User: A phenylalanine on a helix, flanked by a glutamate and a methionine, marks a site on my target, a helix-turn-helix DNA binding domain protein. What does this site favor in an antibody Fv?

Target: MPVRRSPWMNERAQLLVQYLAERHALVMTEEMARVHISGKLDMTAEFMGIGRQSAKMYINDDYVRRMADSFAGAVRDLQARSPRRGLRAVPDDD

Starting Fv: VH: QVQLVQSGAEVKKPGASVKVSCKASGYTFTIYAMHWVRQAPGQGLEWMGYISIEFNHTKYHQNFKDRVTMTRDTSISTAYMELSRLRSDDTAVYYCARDKDPFNPYFALAYWGQGTTVTVSS VL: DIVMSQSPSSLSASVGDRVTITCKSSQSLYQSYQRVNALAWYQQKPGKSPKLLIYWASTRESGVPDRFSGSGSGTDFTLTISSLQPEDFATYYCQQGKRGLTFGQGTKLEIK

Here is the predicted structure of the unmutated complex.
């Protein structure tokens, strides 16, 4: 699904990429980061019964940093479940 | 360890209001939403709404929208639910409950307060 | 609102029995981004707060015995207790979390 490019989206996507790299040594493309930000936005809007624009307030910088921490935790969980060496559970980056 | 400790039982007359508190400990209060759920005697669970602690924003179920107010005081890690214009069918146990996951809120309620019994009678 | 319908409303069973409780939603609970169903199961004993058993339809909460399992997707979900124990006497609720929260009406499980 194509993801819109906007200043709001670009800022969040870039923060996600940067924070994953700096804090967790994980690589994600900006395109994949936009997919994740968009997914969280749509999920929030649906739960709350509000428009996508209104839901943007919930996806602030701190939320994005917590997203990155959550992704890192999920990667660690997948690596713990997959004992084969050489397999890495990383965020999708094509 | 996560704890949600609620205020004590209340007896009210019809037309009055009640304010129930829920003091949180053992986690970062601001990053989770707090939900309120009630249960009338012998009945099922009824979701009343929630408050986003971080943003101080609320979503109320339609059945309570005109009578419920949810607030919080982050300085003492406490959430509040106030129900006004009480009726006898508001007699119930009122629970606060926290989301399981701060990044995927709204899927499940992992931690519950002990409940506060509110009795509305003439 | 997404309506949640549980069945049966009550049932009696013996220790060691396999028990199945079903829950149907009026809309799909599949969340495409998370690729999970926003469905949870709770156990509530008289006078106690509800206890989370299963979230995301099939994931057991930490500390929940293996005899509890959840299955299903979309609109049809099942809680199974594979070998009923005396402490499993309780009321069980399903709950959707896709659009606000809605609970099923509950299933009272009585031990013979």
């Amino acid at each position: 699904m194509p993801v819109r490019r906007s200043p709001w989206m670009n800022e969040r996507a870039q923060l996600l990429v940067q924070y994953l790299a700096e804090r967790h040594a994980l690589v994600m493309t900006e395109e994949m980061a936009r997919v994740h930000i968009s997914g969280k936005l749509d999920m929030t809007a649906e739960f709350m019964g509000i428009g996508r624009q209104s839901a943007k307030m919930y996806i602030n910088d701190d939320y994005v940093r917590r997203m990155a921490d959550s992704f890192a935790g999920a990667v660690r969980d997948l690596q713990a479940r997959s004992p084969r060496r050489g397999l890495r559970a990383v965020p999708d980056d094509d | 360890q996560v704890q949600l400790v609620q205020s004590g039982a209340e007896v009210k007359k019809p037309g009055a209001s009640v304010k129930v508190s829920c003091k949180a400990s053992g986690y970062t209060f601001t990053i989770y939403a707090m939900h309120w759920v009630r249960q009338a005697p012998g009945q099922g669970l009824e979701w009343m709404g929630y408050i986003s602690i971080e943003f101080n924003h609320t979503k109320y179920h339609q059945n309570f929208k005109d009578r419920v107010t949810m607030t919080r005081d982050t300085s003492i890690s406490t959430a509040y639910m106030e129900l006004s214009r009480l009726r006898s069918d508001d007699t119930a146990v009122y629970y606060c409950a926290r989301d399981k996951d701060p990044f995927n809120p709204y899927f499940a309620l992992a931690y519950w307060g002990q409940g506060t019994t509110v009795t509305v009678s003439s | 609102d997404i309506v949640m319908s549980q069945s049966p409303s009550s049932l009696s069973a013996s220790v060691g029995d396999r028990v199945t409780i079903t829950c149907k939603s009026s809309q799909s609970l599949y969340q495409s981004y998370q690729r999970v169903n926003a469905l949870a199961w709770y156990q509530q004993k008289p006078g106690k707060s509800p206890k989370l058993l299963i979230y995301w339809a099939s994931t057991r909460e930490s500390g929940v015995p293996d005899r509890f399992s959840g299955s299903g997707s979309g609109t049809d979900f099942t809680l199974t207790i594979s070998s009923l124990q005396p402490e499993d006497f309780a009321t069980y609720y399903c709950q959707q979390g896709k659009r606000g929260l809605t609970f099923g009406q509950g299933t009272k499980l009585e031990i013979k």

Advisor: All structures and outcomes here are computed predictions, untested by experiment. HC and LC mark the antibody's heavy and light chains, each numbered sequentially, and residues without a chain label belong to the target. Each mutant is compared with the parent, the best design so far.

User: What does HC F103Q do?

Advisor: It is predicted to boost binding, and this mutant becomes the parent. In CDR-H3, the phenylalanine lies against R66 and S70, with its backbone hydrogen-bonded to K40. Glutamine instead nestles against Y63, R66 and M67. A flexible, polar side chain may suit this partly polar helix face better than a rigid ring.

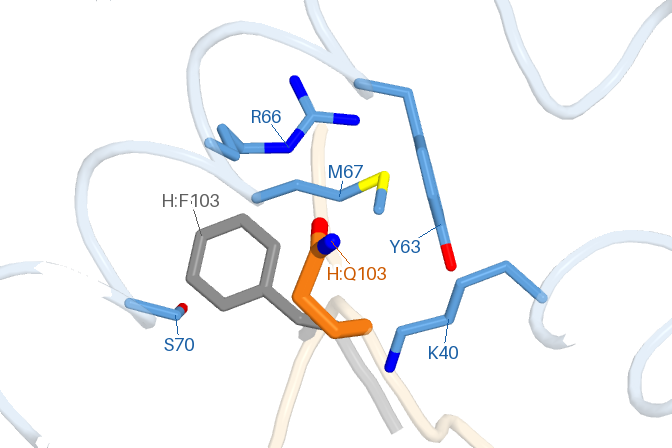
HC F103Q near K40, Y63, R66, M67 and S70, with the old side chain gray, the new one orange and target residues blue. In every panel, a dashed line is a polar contact in that particular model; a bond that most other predictions lack is treated as absent in the text.

User: And LC G100M?

Advisor: Predicted binding is essentially unchanged, so the parent stays. Both residues make the same backbone-to-backbone hydrogen bond from CDR-L3 to F47. Methionine adds no contact, and HC K59 stops resting against M48.

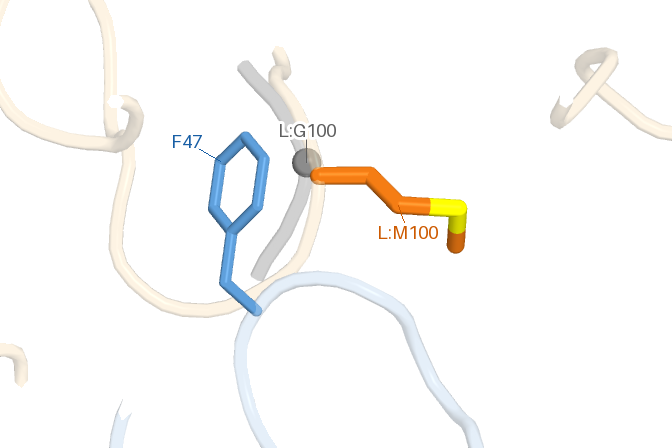
LC G100M beside F47.

User: What about LC L101R next door?

Advisor: This replacement is predicted to diminish binding sharply. Leucine sits against F47, while the mutant cannot be placed reliably on the target. A charged group is probably unwelcome at this hydrophobic contact.

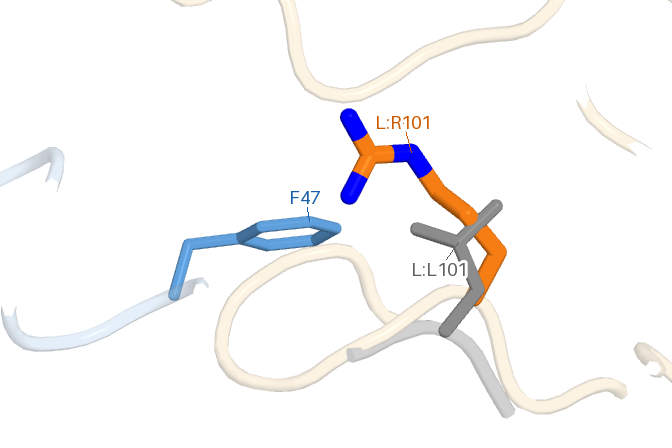
LC L101R and F47, with the mutant overlaid on the parent's pose.

User: How does HC Y50F with LC K98N/G100S fare?

Advisor: Modelled binding is greatly diminished. HC position 50, in CDR-H2, keeps M48 but loses F47. LC N98 gives up the lysine's salt bridge to E46, and LC S100 loses the backbone bond to F47. LC L101 also leaves that ring, although HC P105 reaches it. No one replacement can be singled out.

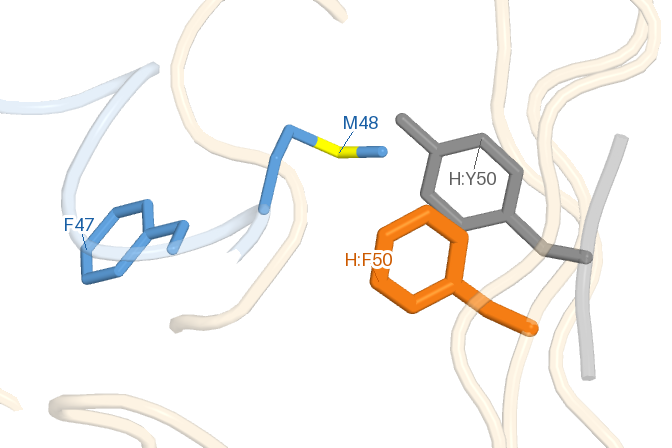
HC Y50F with F47 and M48.

User: What happens with HC Y106H?

Advisor: Binding is expected to stay about level, and the parent is kept. This CDR-H3 tyrosine covers M43 and F47. Histidine holds only F47, while HC Q103 gains a hydrogen bond to the Y63 backbone. A smaller ring seems adequate.

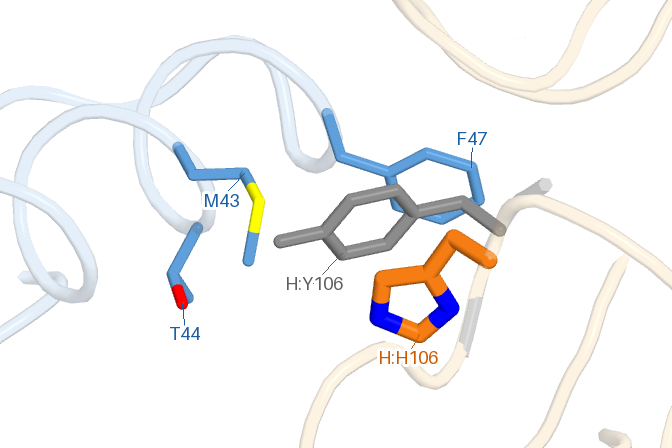
HC Y106H near M43, T44 and F47.

User: And HC N104Q/Y106L with LC R99Y?

Advisor: Together they are predicted to diminish binding. The longer HC Q104 loses asparagine's hydrogen bond to K40, and HC L106 keeps M43 but lets go of F47. LC Y99 lies against E46, as the arginine does. The HC losses are plausible causes, though neither is isolated.

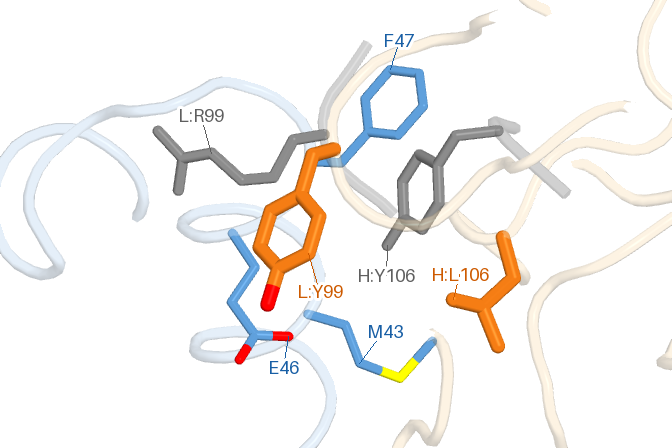
HC Y106L and LC R99Y near M43, E46 and F47, with the parent overlaid on the mutant's pose.

User: What about HC F55M with LC K98A/R99T?

Advisor: The prediction is severely diminished binding, with no dependable pose. In the parent, HC F55 of CDR-H2 contacts M57, Y58 and N60, while both LC residues meet E46. Removing an aromatic ring and two positive charges may weaken both patches at once.

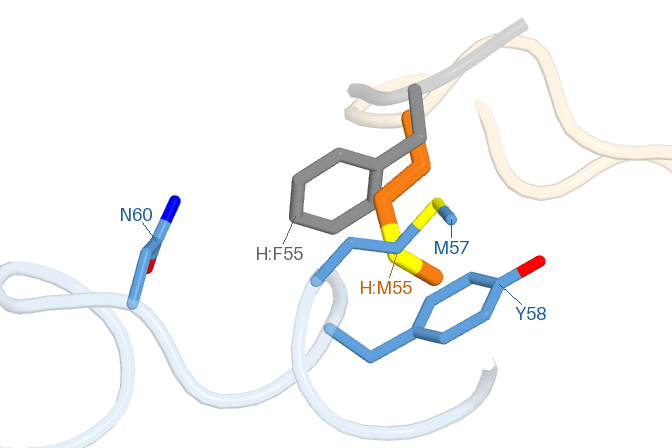
HC F55M overlaid on the parent's pose, beside M57, Y58 and N60.

User: How about HC Y106K with LC Y33S?

Advisor: This pair is predicted to diminish binding, and the pose moves. Lysine holds neither M43 nor F47. In CDR-L1, LC Y33 hydrogen-bonds to H36 and lies along H36, G39 and K40, whereas serine only grazes G39 and M43. Serine is probably too small to cover the helix surface that a glycine leaves open.

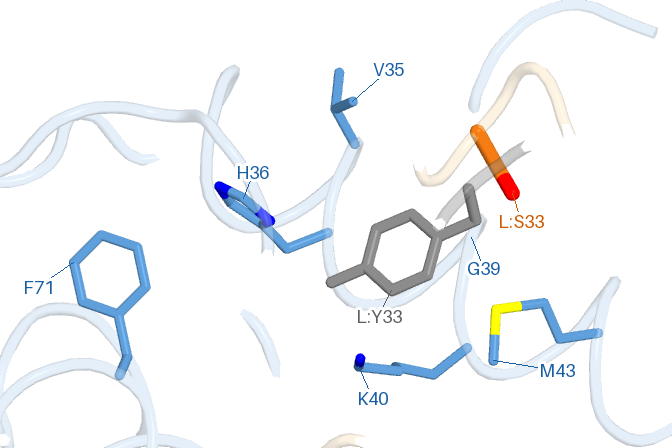
LC Y33S with H36, G39, K40, M43 and neighbors.

User: And HC F55P with LC Y33F/R99H?

Advisor: Binding is expected to diminish drastically. No trustworthy pose emerges, so new contacts cannot explain it. Proline removes the aromatic ring facing Y58 and may distort CDR-H2, phenylalanine lacks a hydroxyl to offer H36, and histidine brings little charge to E46.

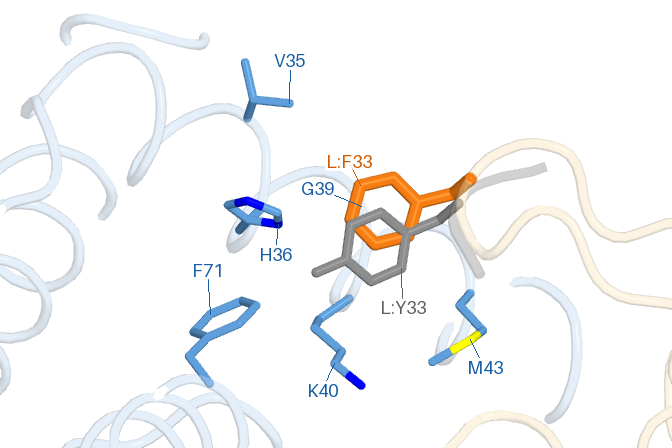
LC Y33F overlaid on the parent's pose, near H36, G39 and K40.

User: What does HC I31E/P105S do?

Advisor: It boosts predicted binding, and both replacements pass into the parent. In CDR-H1, glutamate rests against R66 as isoleucine does. Its charge may suit the arginine, although no salt bridge appears. Neither residue at HC position 105 makes a steady contact, but hydrogen bonds form from HC Q103 to the Y63 backbone and from HC N104 to S70. Losing proline may let CDR-H3 settle, though either replacement could be responsible.

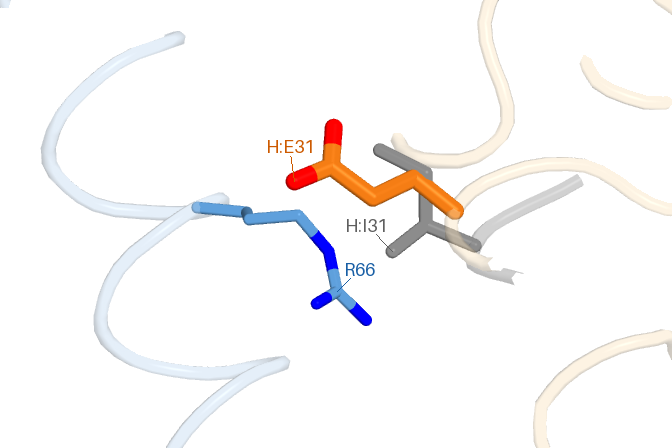
HC I31E beside R66.

User: What about HC Y106I with LC G97L?

Advisor: Computed binding is diminished. Isoleucine loses the tyrosine's hold on M43 and F47, and leucine, like glycine, merely brushes F47. HC F107 moves against F47, but HC Q103 loses its bond to Y63. The result fits a preference for a ring at HC position 106.

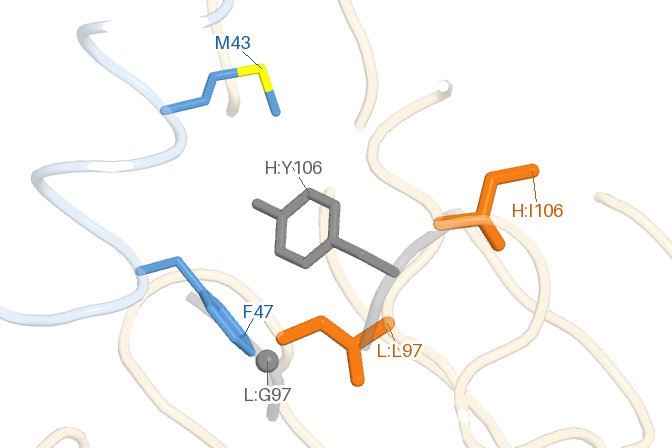
HC Y106I and LC G97L with M43 and F47.

User: And HC F107M with LC Y33N/Q34L?

Advisor: These are predicted to diminish binding steeply. HC M107 trades a glancing F47 contact for M43, which LC position 34 touches before and after. LC N33 retains G39 but loses H36 and K40. Despite some new contacts elsewhere, HC Q103 also loses hydrogen bonds, so the damage may span both chains.

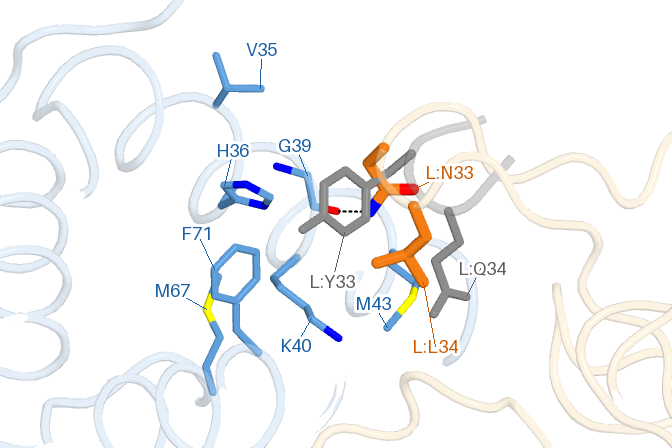
LC Y33N/Q34L near H36, G39, K40 and M43.

User: How does LC Q34I/K98I fare?

Advisor: Predicted binding is much diminished, with a shifted pose. LC I34 loses glutamine's contact with M43, and LC I98 touches E46 but cannot form the salt bridge. HC Y106 also comes away from M43 and F47. The two original side chains may help position the antibody.

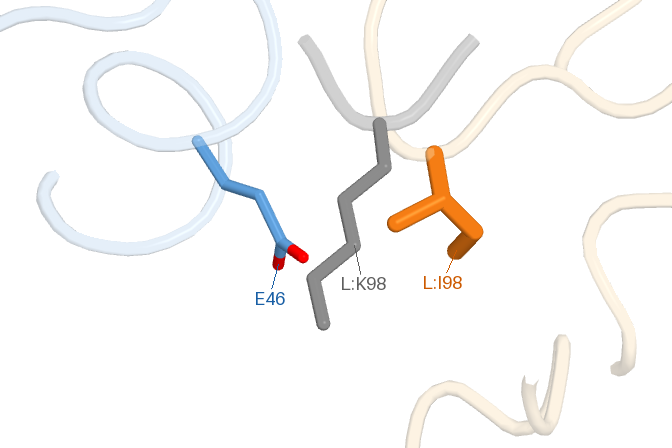
LC K98I beside E46.

User: What about HC A33F/S52N with LC N37S?

Advisor: This mutant is predicted to boost binding and becomes the parent. None of the three old residues contacts the target steadily. Now HC F33, in CDR-H1, reaches F47 and M48, HC N52 skims M48 and Y58, and LC S37 still has no steady contact. The ring plausibly fills space over the hydrophobic patch, though its contribution is not isolated.

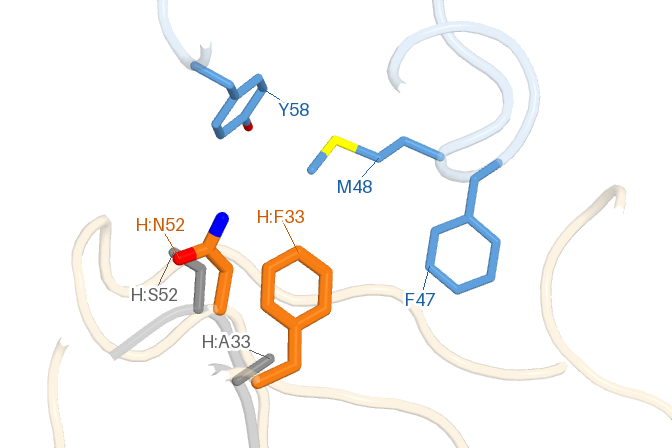
HC A33F/S52N with F47, M48 and Y58.

User: And HC N52I/K59Y with LC R99H?

Advisor: Modelled binding hardly moves, so the parent stands. HC I52 sits more snugly against M48 and Y58, as does LC H99 against E46. However, HC Y59 loses lysine's hydrogen bond to the M48 backbone, and HC E54 loses its salt bridge with R66. Gains and losses may cancel.

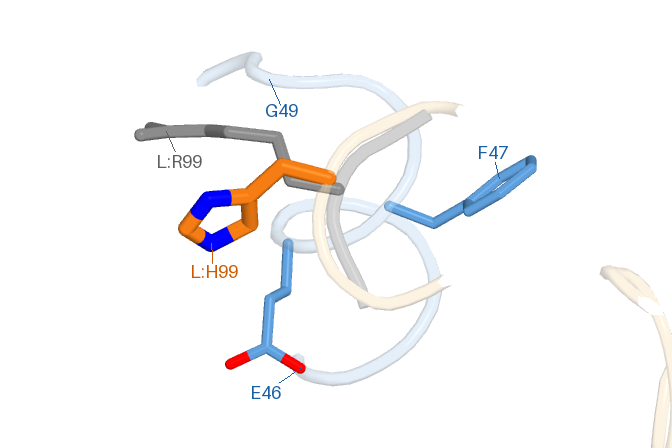
LC R99H near E46, F47 and G49.

User: Which design comes out best overall?

Advisor: The one carrying HC I31E/A33F/S52N/F103Q/P105S and LC N37S. Together these are predicted to boost binding greatly over the start, with a confidently modelled interface.

Its sequence: VH: QVQLVQSGAEVKKPGASVKVSCKASGYTFTEYFMHWVRQAPGQGLEWMGYINIEFNHTKYHQNFKDRVTMTRDTSISTAYMELSRLRSDDTAVYYCARDKDPQNSYFALAYWGQGTTVTVSS VL: DIVMSQSPSSLSASVGDRVTITCKSSQSLYQSYQRVSALAWYQQKPGKSPKLLIYWASTRESGVPDRFSGSGSGTDFTLTISSLQPEDFATYYCQQGKRGLTFGQGTKLEIK

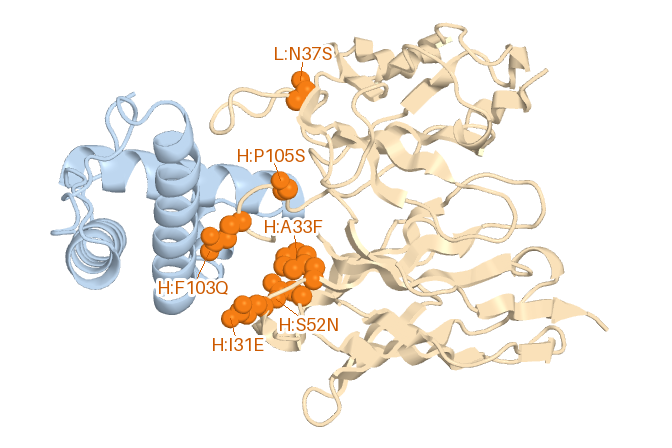
The whole final complex, with the target pale blue, the antibody pale orange and side chains that differ from the start as orange spheres.

User: So what does this target want from a binder?

Advisor: The predictions favor hydrophobic cover over M43, F47 and M48, from rings at HC 33, 50 and 106 and leucine at LC 101. Around that patch, they favor lysine at LC 98 for E46, tyrosine at LC 33 along H36 to K40, and rings at HC 55 and 57 against M57 and Y58. The helix bearing R66 appears to suit polar partners: glutamine at HC 103, asparagine at HC 104 and glutamates at HC 31 and 54. LC 100 binds through its backbone and tolerates methionine.

They disfavor arginine at LC 101. With less certainty, since those replacements come in groups, they also disfavor removing the charge at LC 98, shrinking LC Y33, or giving up the aromatic rings at HC 55 and 106.